Target, an N-acetyltransferase from Gammaproteobacteria: MTDVQHLPDEHRFVILHEGHEALLTYRLFKNGAQNAIDFNSTFVPPEFRGNGFAEKLVRAGIKWAKEQGYELHASCWYAAKFIR

Starting nanobody, numbered sequentially along the chain: QVQLQESGGGLVQAGGSLRLSCAGSGRFDDSYILAWFRQAPGKEREFVSSILLRHGIPVYRDSVKGRFTIARDNAANAVYLQMNSLKPEDTAVYYCAARDRARFEYYWGQGTQVTVSS

Computed backbone of the complex, before any changes:
């Protein structure tokens, strides 16, 4: 199974695949009175590129962040493409 | 560096069970992934199962799902692989491997032979 797992204690979404991790890392912060999230790193091991893992991770992260009501930010170039 | 010691391999008839154990020479902190890989003669080493130690999240190769279980042994600084409903196709040298999640490379054990006879 290659479903996205959310590890909130580590501020990460991960796909666990064949002993390795593809991951999307975030940090939570306050922007004034607004709760906000910054998706700040996306990584897919070279051996597992082409499986759509980065897209799955970012889509899951954004869906969750919207459900929480977070203001969306992305300092990671890849993740920023999905927020425009 | 943590060193790995495998145990529990052996000869078993098809349909039988074995339990492999992997013990570390030092404590695994929760940032580690423990994994089992195997290599049959003439084949490349292949992934069998892994566990994220912090969360207890297991991953299995499709061909072993429902038959094998990986878990942390709370009483020891160890991880085990329970192998049920063994098939001749499971015959291989089984390697324990560990990786700090901040690093890409695995540390490898020496391997333990599992032989499943028909």
């Amino acid at each position: 199974m290659t479903d996205v797992q959310h590890l909130p204690d580590e501020h990460r979404f991960v796909i666990l695949h064949e002993g390795h991790e593809a991951l999307l890392t975030y940090r939570l912060f306050k922007n004034g009175a607004q709760n906000a999230i910054d998706f700040n790193s996306t990584f897919v091991p070279p051996e597992f590129r082409g499986n759509g893992f980065a897209e799955k991770l970012v889509r899951a992260g954004i869906k969750w962040a919207k459900e929480q009501g977070y203001e969306l930010h992305a300092s990671c170039w890849y993740a920023a493409k999905f927020i425009r | 560096q943590v060193q790995l010691q495998e145990s529990g391999g052996g000869l078993v008839q098809a349909g039988g069970s074995l339990r492999l154990s992997c013990a570390g020479s030092g404590r695994f902190d929760d940032s580690y992934i423990l994994a089992w890989f195997r290599q049959a003669p003439g084949k490349e080493r292949e992934f069998v199962s892994s566990i994220l130690l912090r969360h207890g999240i297991p991953v299995y190769r499709d061909s072993v799902k429902g038959r094998f279980t990986i878990a942390r042994d709370n009483a020891a600084n160890a991880v085990y692989l329970q192998m049920n409903s063994l098939k001749p196709e499971d015959t291989a040298v089984y390697y324990c491997a560990a990786r700090d999640r901040a690093r890409f490379e695995y540390y490898w054990g020496q391997g333990t032979q599992v032989t499943v006879s028909s």

All structures here were modeled, and every effect on binding is a prediction drawn from them, not a measurement.

## Variant 1

R99K+F104L, both in the binder's CDR3, gave stronger predicted binding than the starting design. Arg99 had hydrogen-bonded to the backbone of target Gly19 and rested against His20, while Phe104 had lain against target His20 and Glu47. Lys99 only grazed Gly19 and His20, and Leu104 only grazed His20. These thinner contacts do not explain the gain. Both mutations were carried forward.

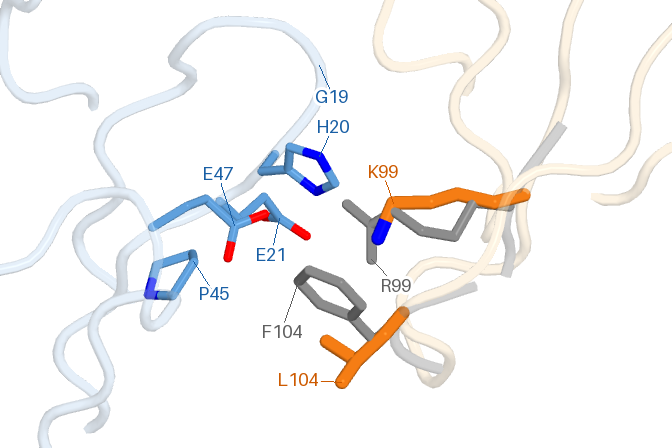
R99K+F104L near target Gly19, His20 and Glu47, with old side chains in gray, new ones in orange and target residues in blue. Throughout, dashed lines are the polar contacts of just the one model drawn; some don't hold up in repeat predictions, and the text doesn't count them.

## Variant 2

With S50K+L104V+Y106W, computed binding fell sharply below that of the best design so far. Tyr106 in CDR3 had sat against target Gly19 and His20, hydrogen-bonding to the Gly19 backbone, and Ser50 in CDR2 and Leu104 had made only glancing contact. The variant had no reliable placement on the target. Larger side chains at 50 and 106 may have crowded the Gly19 loop.

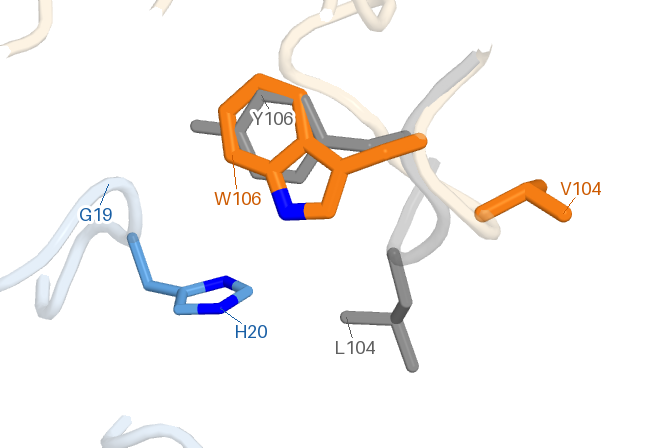
Y106W and L104V beside target Gly19 and His20, overlaid on the earlier pose.

## Variant 3

R54M+V59L+Y106D made predicted binding much weaker, and the complex could not be modeled with confidence. In CDR2, methionine removed the charge behind Arg54's salt bridge to target Glu10, and leucine enlarged the side chain facing target Leu16. Asp106 replaced an aromatic ring with a negative charge near an already acidic surface. Any of these could have contributed.

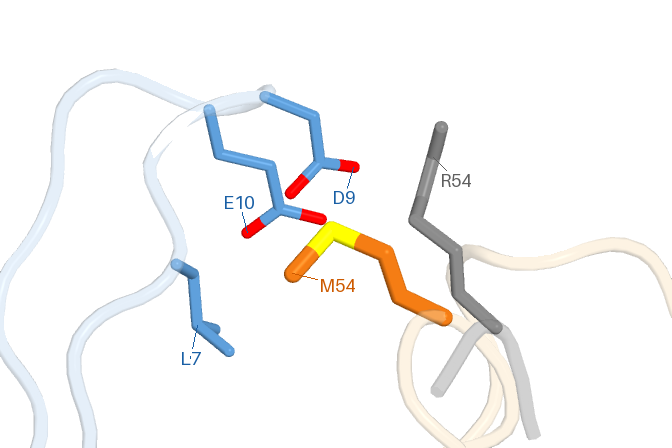
R54M near target Leu7, Asp9 and Glu10, overlaid on the earlier pose.

## Variant 4

Computed binding dropped steeply for R54Y+R101F. Both arginines had formed salt bridges with target Glu10, and Arg101 in CDR3 had also paired with target Glu21, despite lying close to the like-charged target Arg12. Neutral rings cannot form these ion pairs, which may be why no dependable pose emerged.

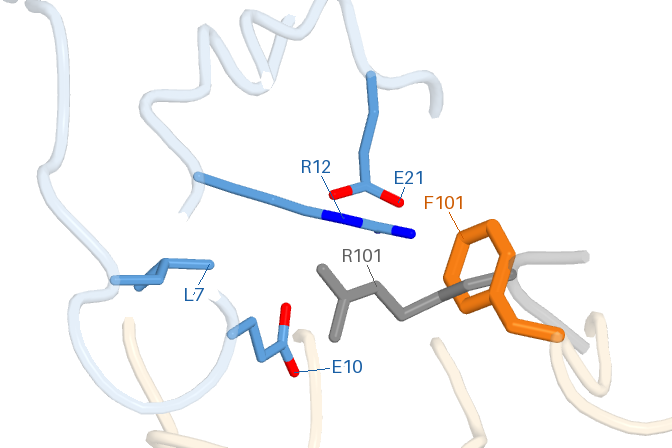
R101F among target Glu10, Arg12 and Glu21, overlaid on the earlier pose.

## Variant 5

H55N+L104Y+Y106H left predicted binding far weaker and the binder's placement uncertain. His55 in CDR2 had lain against target Leu7, Asp9 and Glu10, with a hydrogen bond to Asp9. Asparagine can still hydrogen-bond but offers less surface, and histidine at 106 is smaller and more polar than tyrosine. Reduced packing is a plausible cause, though the bulkier Tyr104 could also have mattered.

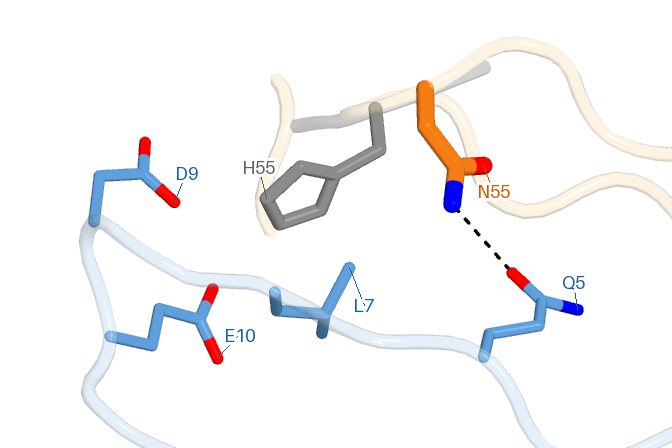
H55N beside target Leu7, Asp9 and Glu10.

## Variant 6

For the CDR2 pair L52F+V59L, computed binding went down by a wide margin. Val59 had nestled against target Leu16, and Leu52 had brushed target Leu7 and Leu16. Both replacements were hydrophobic but larger, and the model found no convincing binding arrangement. This patch may have little room for added bulk.

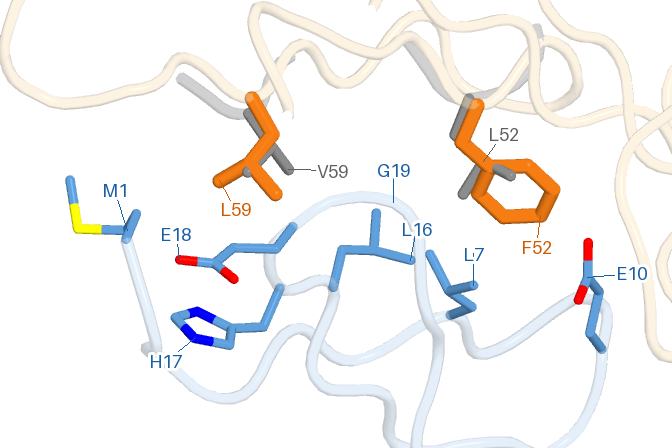
L52F+V59L around target Leu7 and Leu16.

## Variant 7

Predicted binding was much weaker with L52D+L104R, which yielded no trustworthy pose. Neither leucine had made more than light contact, Leu52 with target Leu7 and Leu16, and Leu104 with target His20. Even so, a carboxylate at 52 would face nonpolar side chains with acidic target Glu10 nearby, a likely penalty. The effect of Arg104 could not be separated from it.

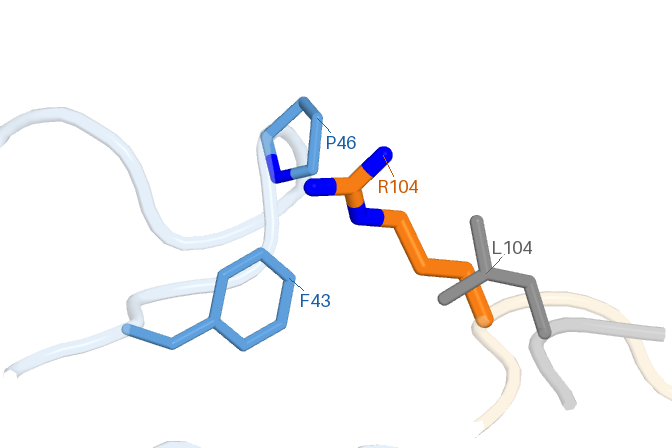
L104R near target Phe43 and Pro46.

## Variant 8

I33H+R54K+I57Y lowered computed binding greatly, although the binder still had a defined pose. In CDR1, His33 settled against target Gly19, whereas Ile33 had skimmed both Gly19 and Glu21. Lys54 kept the salt bridge to target Glu10 and added one to Asp9, and Tyr57 in CDR2 contacted target Leu16 as Ile57 had. The unchanged His55 lost its packing against target Asp9. These shifts did not clearly account for so large a loss.

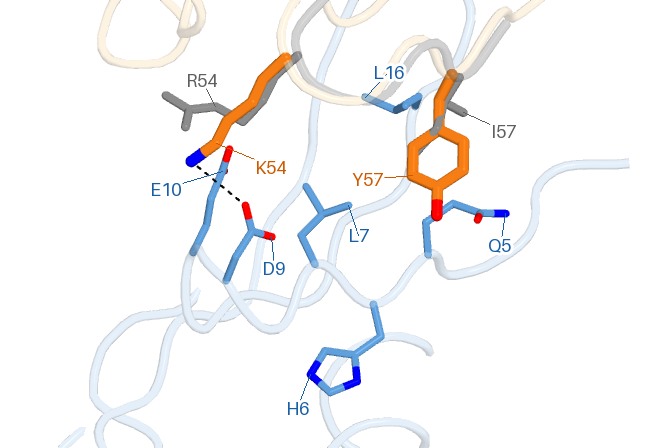
I57Y and R54K near target Asp9, Glu10 and Leu16.

## Variant 9

R54F+R101Q sent computed binding far down, with no reliable model of the complex. As in variant 4, both positive charges facing target Glu10 were gone, along with the salt bridge to target Glu21. Glutamine can donate hydrogen bonds, so the result suggested that polarity at 101 was not enough once both charges had been removed.

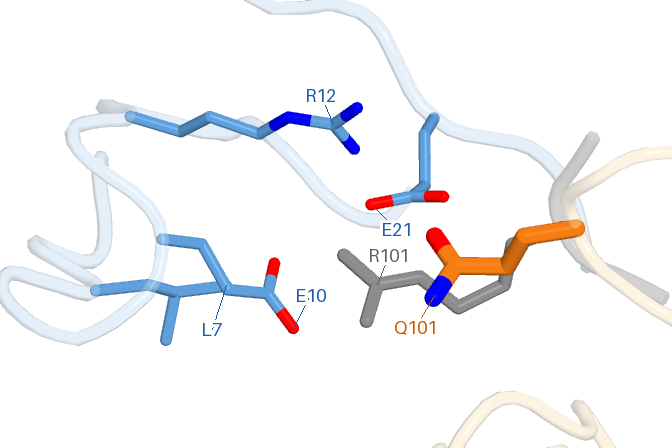
R101Q among target Glu10, Arg12 and Glu21, overlaid on the earlier pose.

## Variant 10

Predicted binding weakened with I33T+K99R. The smaller, more polar Thr33 made no consistent contact, giving up Ile33's light touch on target Gly19 and Glu21. The restored Arg99 brushed target Gly19 and Glu21, where Lys99 had brushed Gly19 and His20, and it did not recover the backbone hydrogen bond of the starting design. Lost nonpolar surface at 33 may have been part of the cost.

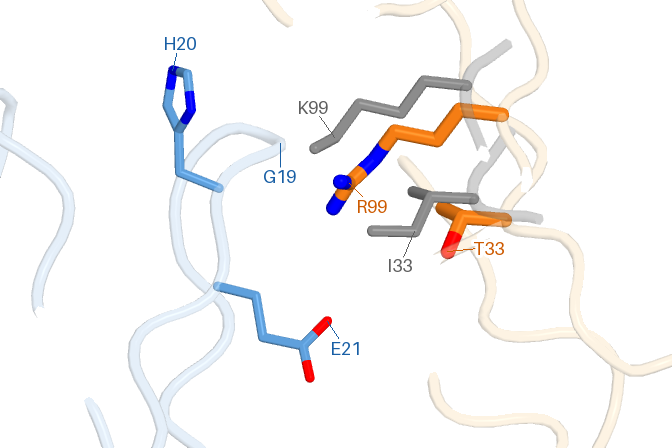
I33T+K99R beside target Gly19, His20 and Glu21.

## Variant 11

R54Y+V59G+L104P produced a large fall in computed binding and left the pose unresolved. Tyr54 could not replace arginine's salt bridge to target Glu10, and Gly59 had no side chain to set against target Leu16. Proline at 104 may also have constrained the CDR3 backbone. Arg101 was still present, so its charge did not suffice to hold this variant in place.

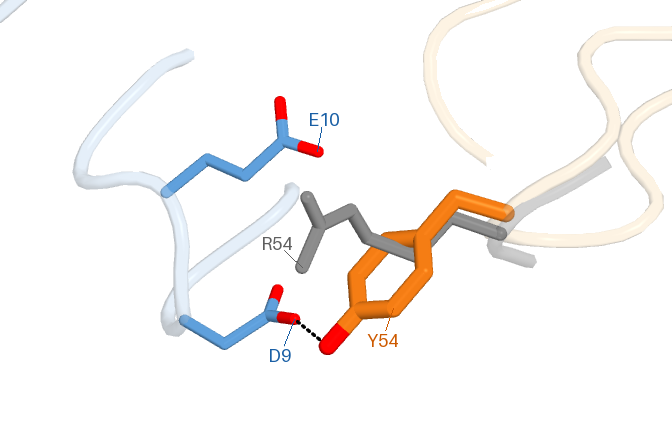
R54Y near target Asp9 and Glu10.

## Variant 12

With S50A+I57H+R101K, predicted binding was far weaker and no placement was convincing. Ala50 removed a hydroxyl near target Gly19, and His57 put a polar ring where isoleucine had met target Leu16. Lys101 kept the positive charge but lacked the broad guanidinium group that had bridged target Glu10 and Glu21. Arginine's shape may matter here, though the other mutations could equally explain the loss.

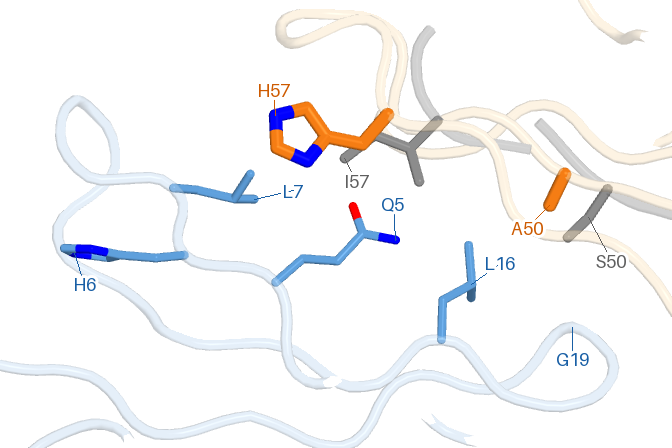
I57H and S50A near target Leu16 and Gly19.

## Variant 13

Computed binding declined heavily with I57L+R101L, and the modeled complex was unreliable. Leu57 preserved the size and nonpolar character of the side chain facing target Leu16, whereas Leu101 could not form salt bridges with target Glu10 and Glu21. The lost charge seemed the likelier cause, although neither mutation was tested alone.

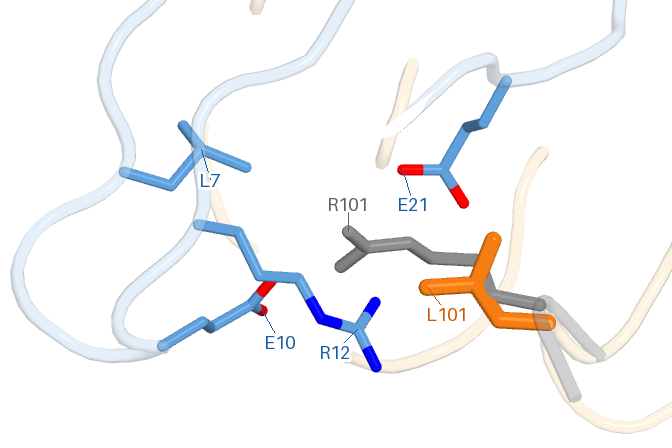
R101L among target Glu10, Arg12 and Glu21, overlaid on the earlier pose.

## Variant 14

R54K+H55Y+Y106F strengthened predicted binding over the best design so far. Lys54 formed salt bridges with target Asp9 as well as Glu10. Tyr55 kept histidine's packing on target Leu7, Asp9 and Glu10 and its hydrogen bond to Asp9, and added a hydrogen bond to Glu10. Phe106, lacking a hydroxyl, gave up the bond to the target Gly19 backbone but stayed against Gly19 and His20.

Elsewhere, Ile33 closed in on target Gly19 and Glu21, and Lys99 on target His20, while framework Phe47 lost contact with Gly19. Fuller engagement of the acidic pair may have helped, but Lys54 had made the same salt bridges in variant 8, so these alone did not ensure a gain. All three mutations were kept.

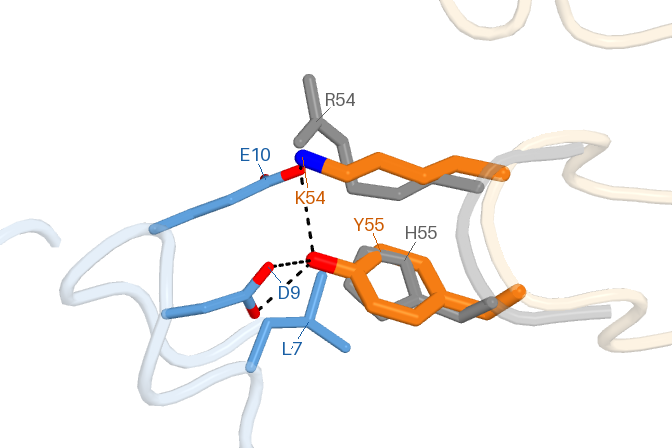
H55Y and R54K against target Leu7, Asp9 and Glu10.

## Variant 15

I33L+L104N was predicted to bind much more weakly than the updated best design. Leu33 retained contact with target Gly19 but not Glu21. Leu104 had by now come to rest on target Phe43, and Asn104 traded that nonpolar contact for a hydrogen bond to target His20. Binder Phe47 regained target Gly19, but Lys99 and Phe106 both lost their packing on His20. The new hydrogen bond apparently did not make up for the looser fit.

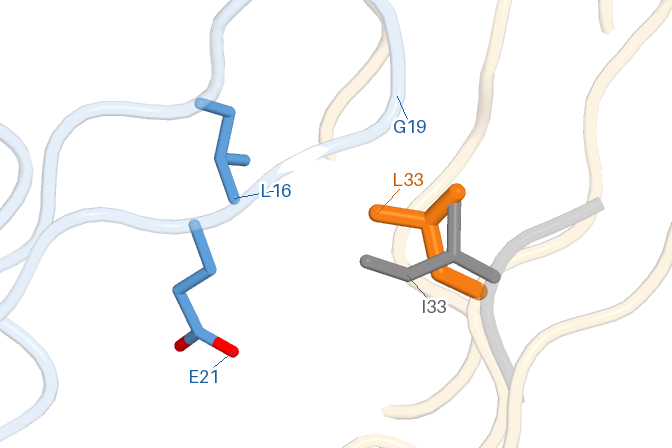
I33L near target Gly19 and Glu21.

## Variant 16

Computed binding went up with F28I+D100L. Neither position 28 in CDR1 nor position 100 in CDR3 touched the target consistently before or after, so direct contacts offered no explanation. The mutations may have altered loop shape, or removing Asp100 may have eased repulsion from the acidic target surface. Both joined the best design so far.

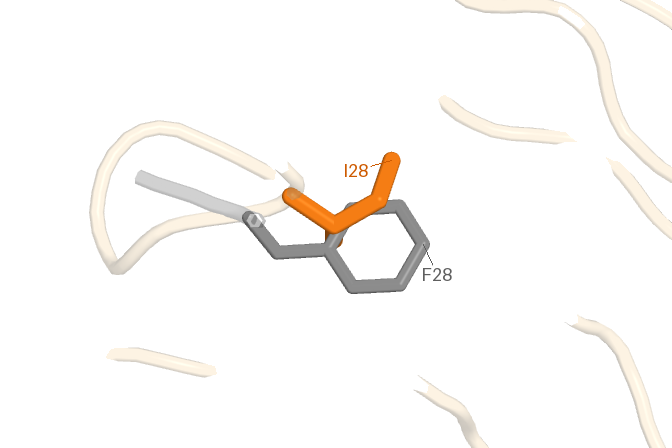
F28I, with no target residue close enough to be drawn.

## Variant 17

I33R+V59M weakened predicted binding greatly and gave no dependable pose. Ile33 had fitted against target Gly19 and Glu21, and Val59 against target Leu16. Arginine might in principle pair with Glu21, but it would add a long, charged side chain near the binder's Arg101, which already did so. Both replacements may have been too long for sites that held compact, branched residues.

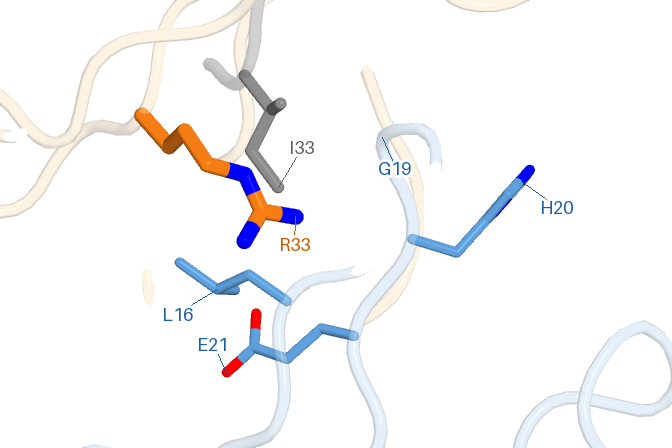
I33R near target Gly19, His20 and Glu21.

## The final design

The best design overall was variant 16: QVQLQESGGGLVQAGGSLRLSCAGSGRIDDSYILAWFRQAPGKEREFVSSILLKYGIPVYRDSVKGRFTIARDNAANAVYLQMNSLKPEDTAVYYCAAKLRARLEFYWGQGTQVTVSS

It carried F28I+R54K+H55Y+R99K+D100L+F104L+Y106F. Its predicted binding was far stronger than that of the starting design, and its interface was modeled with confidence.

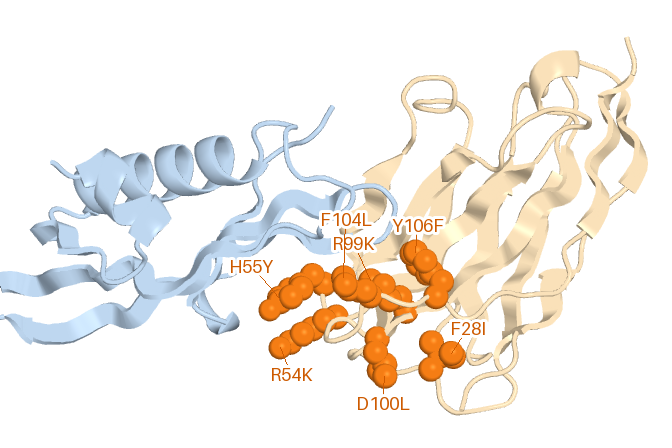
The final complex, with the target in pale blue, the binder in pale orange and side chains that differ from the start as orange spheres.

## What the predictions favor

The predictions favor positive charge facing the target's glutamates. In the final model, binder Lys54 paired with target Glu10, and Arg101 bridged Glu10 and Glu21. Every variant with a neutral residue at 54, or anything but arginine at 101, lost its defined pose. Beside them, position 55 suited a ring able to hydrogen-bond, with tyrosine covering target Leu7 and bonding to Asp9 and Glu10.

Around target Leu16, the preferred residues were the original aliphatic Leu52, Ile57 and Val59. The target's Gly19–Glu21 stretch was held by Ile33, Lys99 and Phe106, the last showing that a hydroxyl at 106 was dispensable in this setting. Binder Leu104 supplied a nonpolar contact with target Phe43. In the framework, Phe47 lay against target Glu18 and Asp62 hydrogen-bonded to the Met1 backbone, though neither was varied.

The modeled results argue against neutralizing 54 or 101, resizing Val59, replacing Ile33, or putting bulky or polar groups against target Leu16. Because mutations were always made in combination, these preferences are inferences from patterns across variants, and no single substitution's effect was established.